# Nanobody Recognition of Deoxyribose-Phosphate Aldolase

The target is deoxyribose-phosphate aldolase from *Corynebacterium poyangense*, possibly one domain of it.

Target sequence: MSQFPTAFTHPEACREDLKNVLDAHLSELISSPSPQLWVPPDLLPVTAQAQESGLVPGSFAGFPHGHHDTLVKAAEARLAVQHGAGAIAVVLPPDLRQDPNAALSELVMLREAVPQPVRLSLLLTGTGSGSQELLRMSARAGVDSVILQVEHAQPPTLELKVLQETALGLELFAPLSQALEVSSWPNVQRCWWQSD

Starting nanobody, numbered sequentially along the chain: QVQLVEYGGGSVQAGGYLRLSCVASGSSRTILVMGWYRQAPGKERELVASITIGLTTNYADSVKGRFTISRDNAKNTVYLQMNSLKPEDTAVYYCAAILPGGSPGPYWGQGTQVTVSS

Here is the predicted structure of the unmutated complex.
């Protein structure tokens, strides 16, 4: 049974899943602020006609694990923007999350590959919270927000403290079954819903 | 834009039952999640139960096995069957809904009082 996700993060997400959401809900999606949904880069062409109606999708660089060369992530992001993405969420591998100066270098390259007004977000995929220094370097690189991929009904408390210090936006990808609980969390600016 | 109206609150003796309903109306026809919160005097609002458009349910531990949530998608209505009621269940019960449009928080009903006497 379709749940109409707006964050297409499931490894088996396919063209038909995305088409079903667009066919059923395009007018509701485009009446909300962009990006209205997040899709893998190879699915962006499915949204081409919806973009003519006002849809602005987000897409990914290095999702889900971040184990890609920096130049490969930059090319992935640039191509996604060429296919109409207005927002890019980037994943860092564990070694870069543990090395804020190296992370800064990669994030600057990503920012240069997808200049403003394209939104750039750091996606944290549940391998623990980012360090305070990682988040500071992200803000310095011109990252606009952190997206937490929620696995449980409680956020890591360290992210909230550091977000207050850096003025980064806080956004969520969350399972639809947890939507009411996570919607009550403090300081959350946006949510997108994953398949359960 | 969406309006949530709760029905079925009232007073009942411990061990009794009540059935709440909440009807959603407004410009949006799709409601992704509906559910119930409650707030007892002097306490923070807590999630009681939720149900997705795909009928996946979630319950607070304190109500598991006693409360059952269901929904009728054609009527945009959610129900909460409350059995084996305890005085600790006394609270204002609020209907809540999540719509597809990316609203940061849920839409809320005005609440209905449930009172369970010992």
């Amino acid at each position: 049974m379709s749940q109409f996700p707006t964050a297409f993060t499931h490894p088996e997400a396919c063209r038909e899943d995305l088409k079903n959401v667009l066919d059923a809900h395009l007018s509701e999606l485009i009446s909300s602020p962009s990006p209205q949904l997040w899709v893998p880069p190879d699915l962006l062409p499915v949204t081409a006609q919806a973009q003519e109606s006002g849809l602005v999708p987000g897409s990914f660089a290095g999702f889900p694990h971040g184990h890609h060369d920096t130049l490969v992530k930059a090319a992935e992001a640039r191509l996604a923007v060429q296919h109409g993405a207005g927002a890019i969420a980037v994943v860092l591998p564990p070694d870069l999350r543990q090395d804020p100066n190296a992370a800064l270098s990669e994030l600057v390259m990503l920012r240069e590959a997808v200049p403003q007004p394209v939104r750039l977000s750091l996606l944290l995929t549940g391998t623990g919270s980012g360090s305070q220094e990682l988040l500071r370097m992200s803000a310095r690189a011109g990252v606009d927000s952190v997206i937490l991929q929620v696995e449980h009904a409680q956020p890591p408390t360290l992210e909230l403290k550091v977000l207050q210090e850096t003025a980064l936006g806080l956004e969520l990808f969350a399972p639809l079954s947890q939507a009411l609980e996570v919607s009550s969390w403090p300081n959350v600016q946006r949510c997108w819903w994953q398949s359960d | 834009q969406v309006q949530l109206v709760e029905y079925g609150g009232g007073s009942v003796q411990a061990g009794g039952y009540l059935r709440l309903s909440c009807v959603a109306s407004g410009s949006s026809r799709t409601i992704l999640v509906m559910g119930w919160y409650r707030q007892a005097p002097g306490k923070e609002r807590e999630l009681v139960a939720s149900i997705t458009i795909g009928l996946t349910t979630n319950y607070a531990d304190s109500v598991k096995g006693r409360f059952t949530i269901s929904r009728d998608n054609a009527k945009n209505t959610v129900y909460l069957q409350m059995n084996s009621l305890k005085p600790e269940d006394t609270a204002v019960y609020y209907c809540a809904a999540i719509l597809p449009g990316g609203s940061p928080g849920p839409y809320w009903g005005q609440g209905t009082q449930v009172t369970v006497s010992s």

The structures and binding effects described here are all computed from models, not measured.

## Round 1: threonine 30 to leucine, glycine 35 to serine

Both mutations fall in CDR1 of the binder. Thr30 rests against the target's His25, a helix residue, while Gly35 makes only marginal contact with the target's Leu180. The predicted outcome of the pair for engagement of the target is a loss, and a large one. Neither new residue can be placed reliably against the target. Leucine gives up threonine's hydroxyl group and serine adds bulk where there was none; either change may be to blame, and the pair cannot separate them. The starting design remains the best design so far.

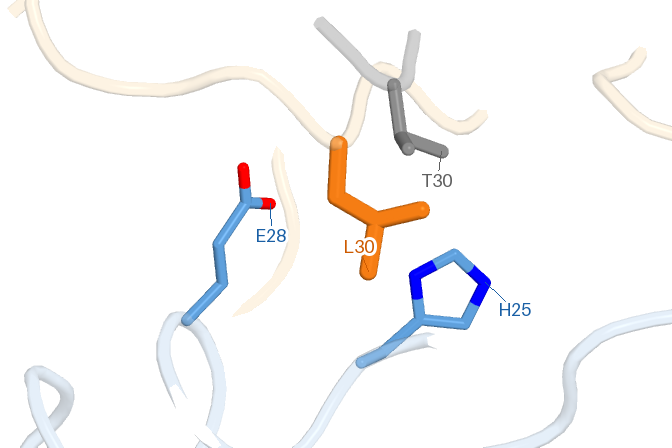
Threonine 30 to leucine near target residues His25 and Glu28, with the old side chain in gray, the new one in orange and the target in blue. Dashes in these pictures mark polar contacts in a single prediction; the description keeps to bonds found in a majority of the models.

## Round 2: threonine 52 to leucine, proline 104 to leucine

Thr52, in CDR2, sits against Leu176 and Ser177 in a loop of the target. Pro104, in CDR3, lies on the target's Gln189. Status of this pair: predicted affinity is diminished versus the best design so far. Leu52 keeps its contact with Ser177 but loses Leu176, and Leu104 shifts from Gln189 to the neighboring Arg190. A greasy leucine gains little beside a charged arginine, which may contribute, though the two mutations cannot be judged apart. Neither is carried forward.

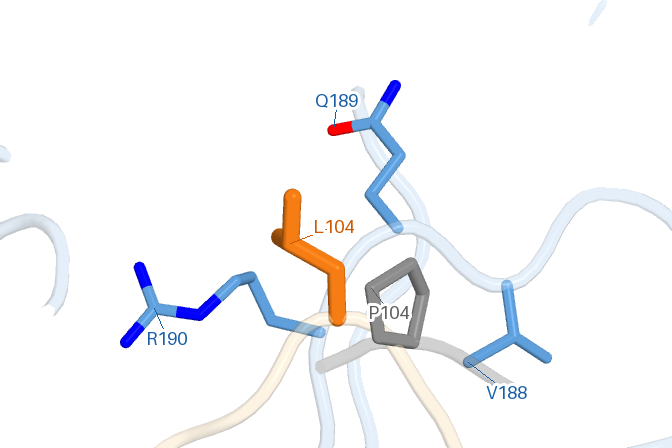
Proline 104 to leucine, with target residues Val188, Gln189 and Arg190.

## Round 3: glycine 35 to valine, glycine 101 to threonine

Two glycines now receive side chains. Gly35 in CDR1 grazes the target's Leu180, and Gly101 in CDR3 comes just within reach of the target's Ser32. The expected change in binding is a decrease, again a large one. The model finds no dependable placement for Val35 or Thr101. Both side chains are branched and much larger than glycine's single hydrogen, so crowding is a reasonable inference at either site, or at both. The starting design stays in place.

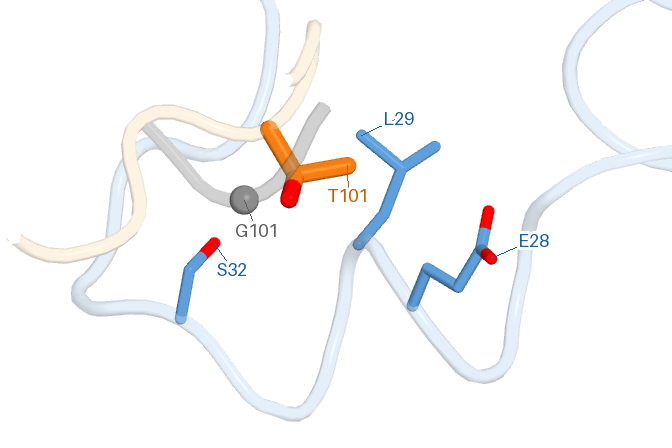
Glycine 101 to threonine, laid onto the earlier design's pose, with target residues Glu28, Leu29 and Ser32.

## Round 4: leucine 32 to lysine

Leu32 is a CDR1 residue whose nonpolar side chain lies against the target's Leu176. Lysine is of similar length but ends in a positive charge. The modelled interface is likely much worse than that of the best design so far. Lys32 has no reliably predicted position at the interface. Since this mutation stands alone, the loss belongs to it, and the likely reason is that a charged group is poorly suited to a nonpolar neighbor such as Leu176. Leucine is kept.

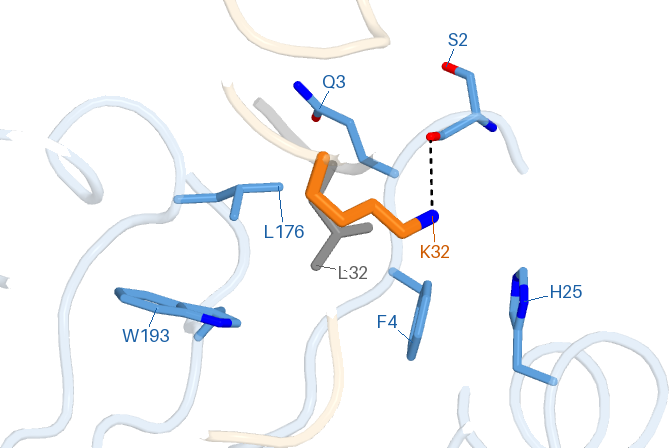
Leucine 32 to lysine, with target residues Phe4, His25, Leu176 and Trp193 among those drawn.

## Round 5: leucine 32 to serine

The same CDR1 position is changed again, this time to a small, uncharged, polar residue. In the best design so far, still the starting one, Leu32 covers the target's Leu176. The predicted outcome of leucine 32 to serine for engagement of the target is a large loss. Ser32 cannot be placed with confidence either. Removing the charge is therefore not enough: serine is too short and too polar to replace leucine's nonpolar surface, which probably explains the result. Leucine stays.

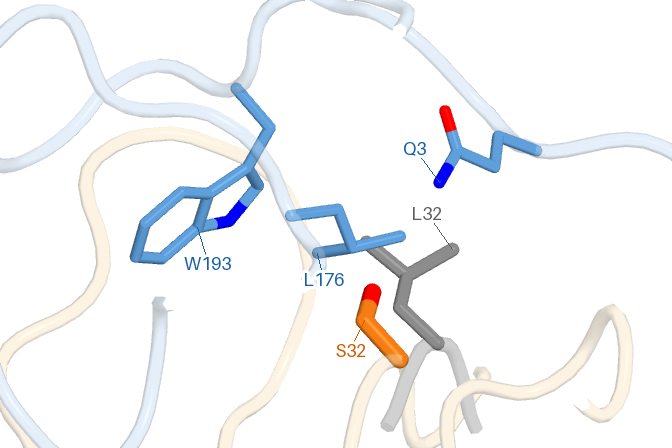
Leucine 32 to serine, with target residues Gln3, Leu176 and Trp193.

## Round 6: serine 28 to threonine, serine 50 to glutamate

Ser28, in CDR1, has slight contact with the target's Glu28. Ser50, in CDR2, lies against Leu180, a helix residue of the target. Status of the pair: predicted affinity is improved over the best design so far. Thr28 still only brushes Glu28. Glu50 touches Gln178 and Leu180, and its side chain hydrogen-bonds to the target's backbone at Ala179, Leu180 and Glu181. These bonds may outweigh an evident drawback, the closeness of two negative charges, Glu50 and the target's Glu181. Elsewhere, the binder's Thr56 reaches Ser177 and Pro100 reaches His25. Both mutations are carried forward, with their separate shares unknown.

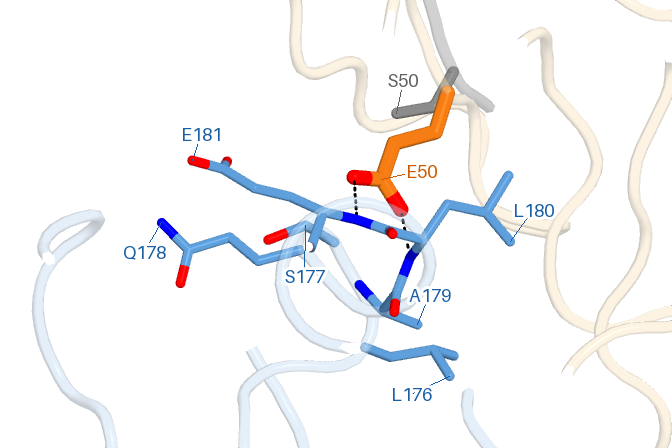
Serine 50 to glutamate, with target residues Gln178, Ala179, Leu180 and Glu181 among those drawn.

## Round 7: proline 100 to phenylalanine

Pro100 is in CDR3 and leans on the target's His25. The expected change in binding is an increase. Phe100 keeps His25 and adds Phe4, Thr6, Glu28 and Leu29, so one side chain now spans a loop and a helix of the target. Its larger, aromatic surface suits Phe4 and His25, the probable source of the gain. Nearby, the binder's Thr30 acquires hydrogen bonds to Glu28, one from its backbone and one from its side chain, while the binder's Leu47 gives up its contact with Leu180. The mutation stands alone and is carried forward.

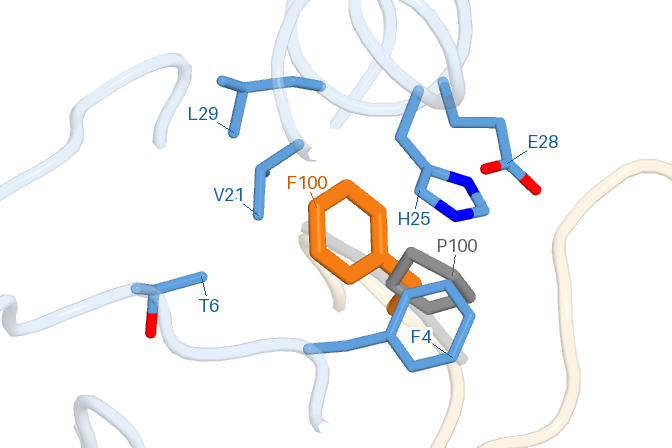
Proline 100 to phenylalanine, with target residues Phe4, Thr6, His25, Glu28 and Leu29 among those drawn.

## Round 8: glycine 102 to proline

Gly102, also in CDR3, has light contact with Ser32 and Pro33 of the target. The modelled interface is likely much worse than that of the best design so far. The binder settles in a different pose, in which Pro102 has no lasting contact with the target. Proline is bulkier and more rigid than glycine, and the loop may be unable to hold its earlier shape around it. Glycine is retained.

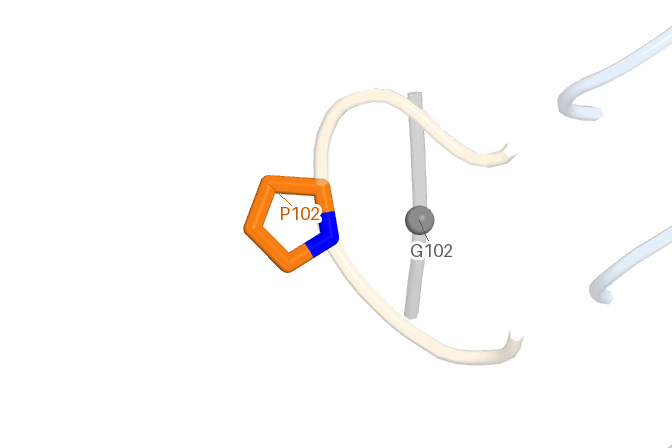
Glycine 102 to proline, with the earlier binder laid onto the new pose and no target residues drawn.

## Round 9: isoleucine 98 to tryptophan, proline 104 to tyrosine

Both positions belong to CDR3. Ile98 sits against the target's Leu180 and Trp193, and Pro104 lightly meets Gln189 and Arg190. The predicted outcome of this pair for engagement of the target is a large loss. Neither aromatic residue finds a trustworthy position. Each is considerably larger than the one it replaces, so a lack of room is plausible, but which of the two matters more remains open. The best design so far is still that of round 7.

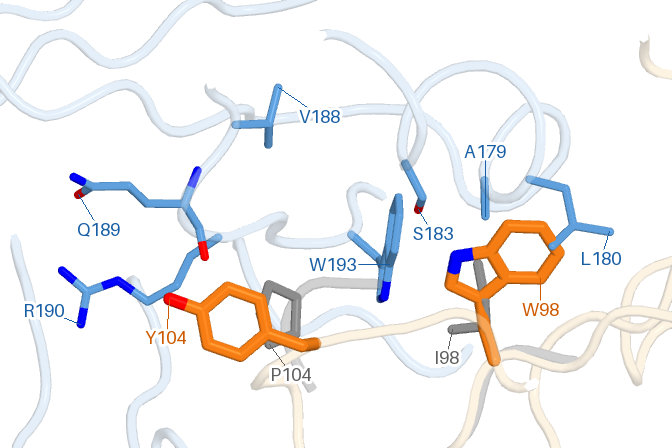
Isoleucine 98 to tryptophan and proline 104 to tyrosine, laid onto the earlier design's pose, with target residues Leu180, Gln189, Arg190 and Trp193 among those drawn.

## Round 10: glutamate 50 to serine, proline 106 to alanine

Glu50, in CDR2, holds its hydrogen bonds to the target's backbone and its uneasy place beside Glu181. Pro106, in CDR3, rests on the target's Leu180 and Ser183. Status of the pair: predicted affinity is improved over the best design so far. Ser50 and Ala106 both make weaker contact than their predecessors, and the binder's Asn58 loses a hydrogen bond to Glu181. In exchange, the binder's Arg29 gains hydrogen bonds to the backbone of Glu28 and Ser31 and to the Ser31 side chain. These may compensate, but the contacts do not settle why the balance is favorable. Both mutations are carried forward, which returns position 50 to serine.

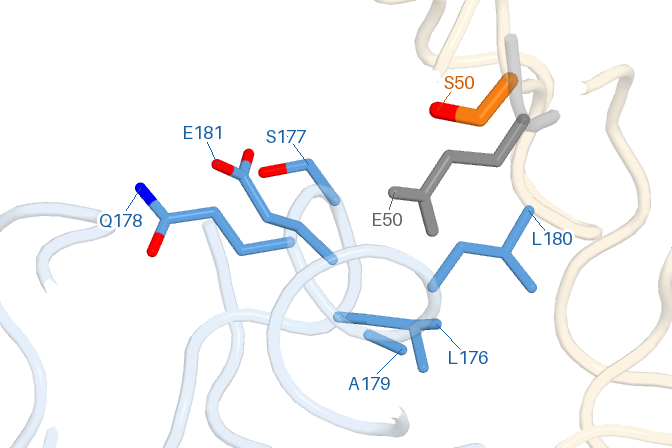
Glutamate 50 to serine, with target residues Ser177, Leu180 and Glu181 among those drawn.

## Round 11: glycine 54 to isoleucine

Gly54, in CDR2, has no consistent contact with the target. The expected change in binding is essentially none. Ile54 does reach the target's Phe4, a nonpolar match that might have been expected to help, and the contacts do not show why it adds nothing. Glycine is kept.

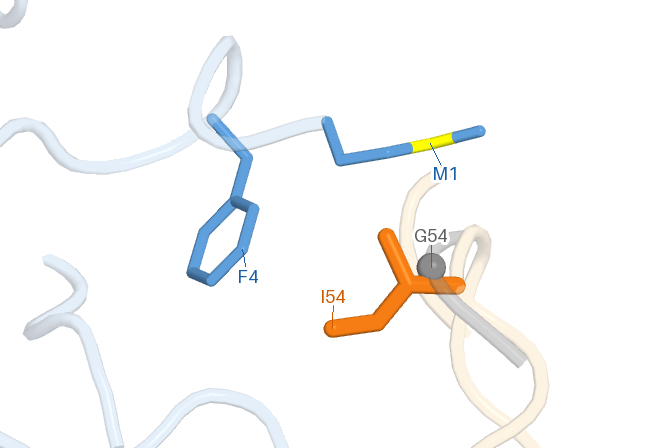
Glycine 54 to isoleucine, with target residues Met1 and Phe4.

## Round 12: threonine 30 to valine

Thr30 now does more than in the starting design: it touches the target's His25 and hydrogen-bonds to Glu28 through both backbone and side chain. Valine has nearly the same size but no hydroxyl. The modelled interface is likely worse than that of the best design so far. Val30 keeps His25 and the backbone bond, but the side-chain bond is gone, and neighboring Arg29 loses its hydrogen bonds to the backbone of Glu28 and Ser31 and to Ser32. With shape almost unchanged, the missing hydroxyl is the likely cause. Threonine stays.

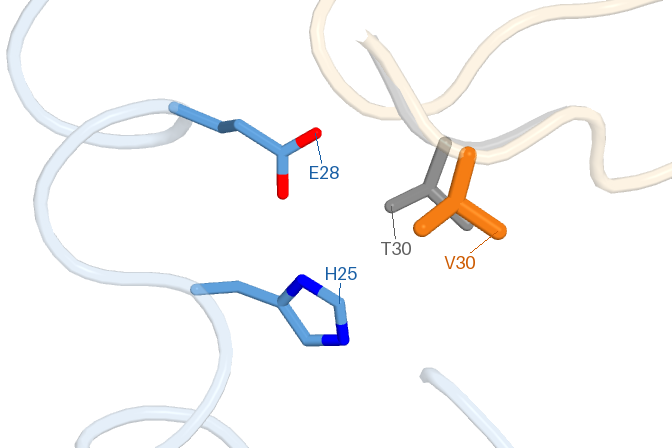
Threonine 30 to valine, with target residues His25 and Glu28.

## Round 13: isoleucine 53 to alanine, phenylalanine 100 to isoleucine

Ile53, in CDR2, and Phe100, in CDR3, both lie against the target's Phe4, and Phe100 also covers Thr6, His25, Glu28 and Leu29. The predicted outcome of the pair for engagement of the target is a large loss. Ala53 has only faint contact with Ser2, and Ile100 retains His25, Glu28 and Leu29 but not Phe4 or Thr6. Thr30 gains a hydrogen bond to His25, while Arg29 loses its bonds to the backbone of Glu28 and Ser31. Two smaller side chains leave Phe4 without either partner, a probable reason that the mutations share. Neither is kept.

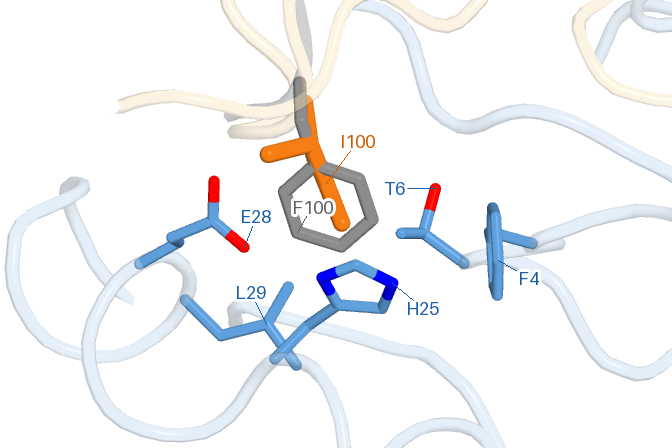
Phenylalanine 100 to isoleucine, with target residues Phe4, Thr6, His25, Glu28 and Leu29.

## Round 14: threonine 30 to isoleucine, alanine 106 to proline

Thr30 has its contact with the target's His25 and its two hydrogen bonds to Glu28; Ala106 lightly meets Leu180 and Ser183. Status of the pair: predicted affinity is strongly diminished versus the best design so far. Ile30 touches Phe4 and His25 but makes neither bond to Glu28, and Arg29 loses its bonds to Ser31 and to the backbone of Glu28. Pro106 sits on Ser183. The lost polar contacts probably matter, although proline's share is unknown. Both positions stay as they were.

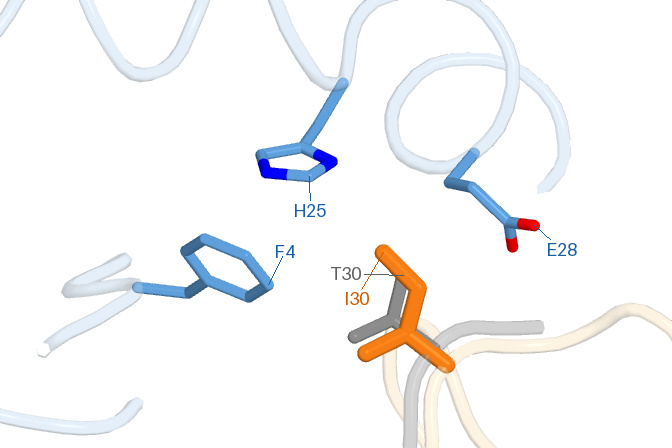
Threonine 30 to isoleucine, with target residues Phe4, His25 and Glu28.

## Round 15: threonine 28 to leucine, arginine 29 to leucine

These CDR1 neighbors face the target's polar edge. Thr28 just meets Glu28, while the Arg29 side chain hydrogen-bonds to the backbone of Glu28 and Ser31 and to the side chains of Ser31 and Ser32. The expected change in binding is a large decrease. Leu28 still grazes Glu28, but Leu29 has no stable contact, and a new one between the binder's Leu32 and Trp193 does not make up for it. Leucine's side chain cannot hydrogen-bond, a likely reason for the loss, though the two mutations arrive together. Neither is carried forward.

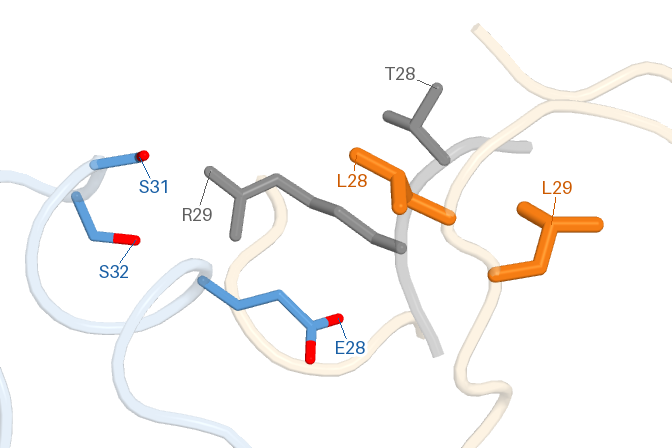
Arginine 29 to leucine and threonine 28 to leucine, with target residues Glu28, Ser31 and Ser32.

## The best design overall

The design from round 10 finishes as the best. It differs from the start by serine 28 to threonine, proline 100 to phenylalanine and proline 106 to alanine, and its predicted affinity is far better.

Final nanobody: QVQLVEYGGGSVQAGGYLRLSCVASGSTRTILVMGWYRQAPGKERELVASITIGLTTNYADSVKGRFTISRDNAKNTVYLQMNSLKPEDTAVYYCAAILFGGSPGAYWGQGTQVTVSS

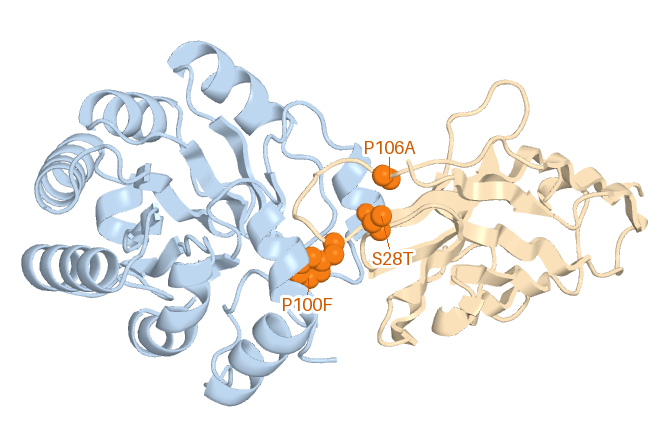
The whole final complex, with the target in pale blue, the binder in pale orange and the side chains that differ from the start as orange spheres.

## What this target wants from a binder

The predictions favor a binder that pairs nonpolar side chains with the target's nonpolar surface and hydrogen-bonding ones with its polar edge.

The nonpolar surface includes Phe4, Leu176, Leu180 and Trp193. Position 32 needs a nonpolar side chain such as leucine; lysine and serine each fail there alone. Position 100 favors a large aromatic: phenylalanine beats proline on its own, and isoleucine does badly, though only alongside a change at 53. Isoleucine 53 and isoleucine 98 look well suited to their places, but their replacements were tried only in pairs.

At the polar edge, around Glu28, Ser31 and Ser32, position 30 favors threonine. Valine alone weakens the prediction, and leucine and isoleucine appear in pairs that lose heavily. Arginine 29 seems valuable for its hydrogen bonds, with the caution that its loss was tested only together with a change at 28.

In CDR3, glycine 102 should not become proline. Added bulk at glycines 35 and 101 is best avoided, as are leucine or tyrosine in place of proline 104, though all of these rest on paired mutations. Position 54 tolerates isoleucine without benefit. Position 50 remains unresolved, since glutamate and serine each arrive in an improving pair, and the separate effects of threonine 28 and alanine 106 are equally unknown.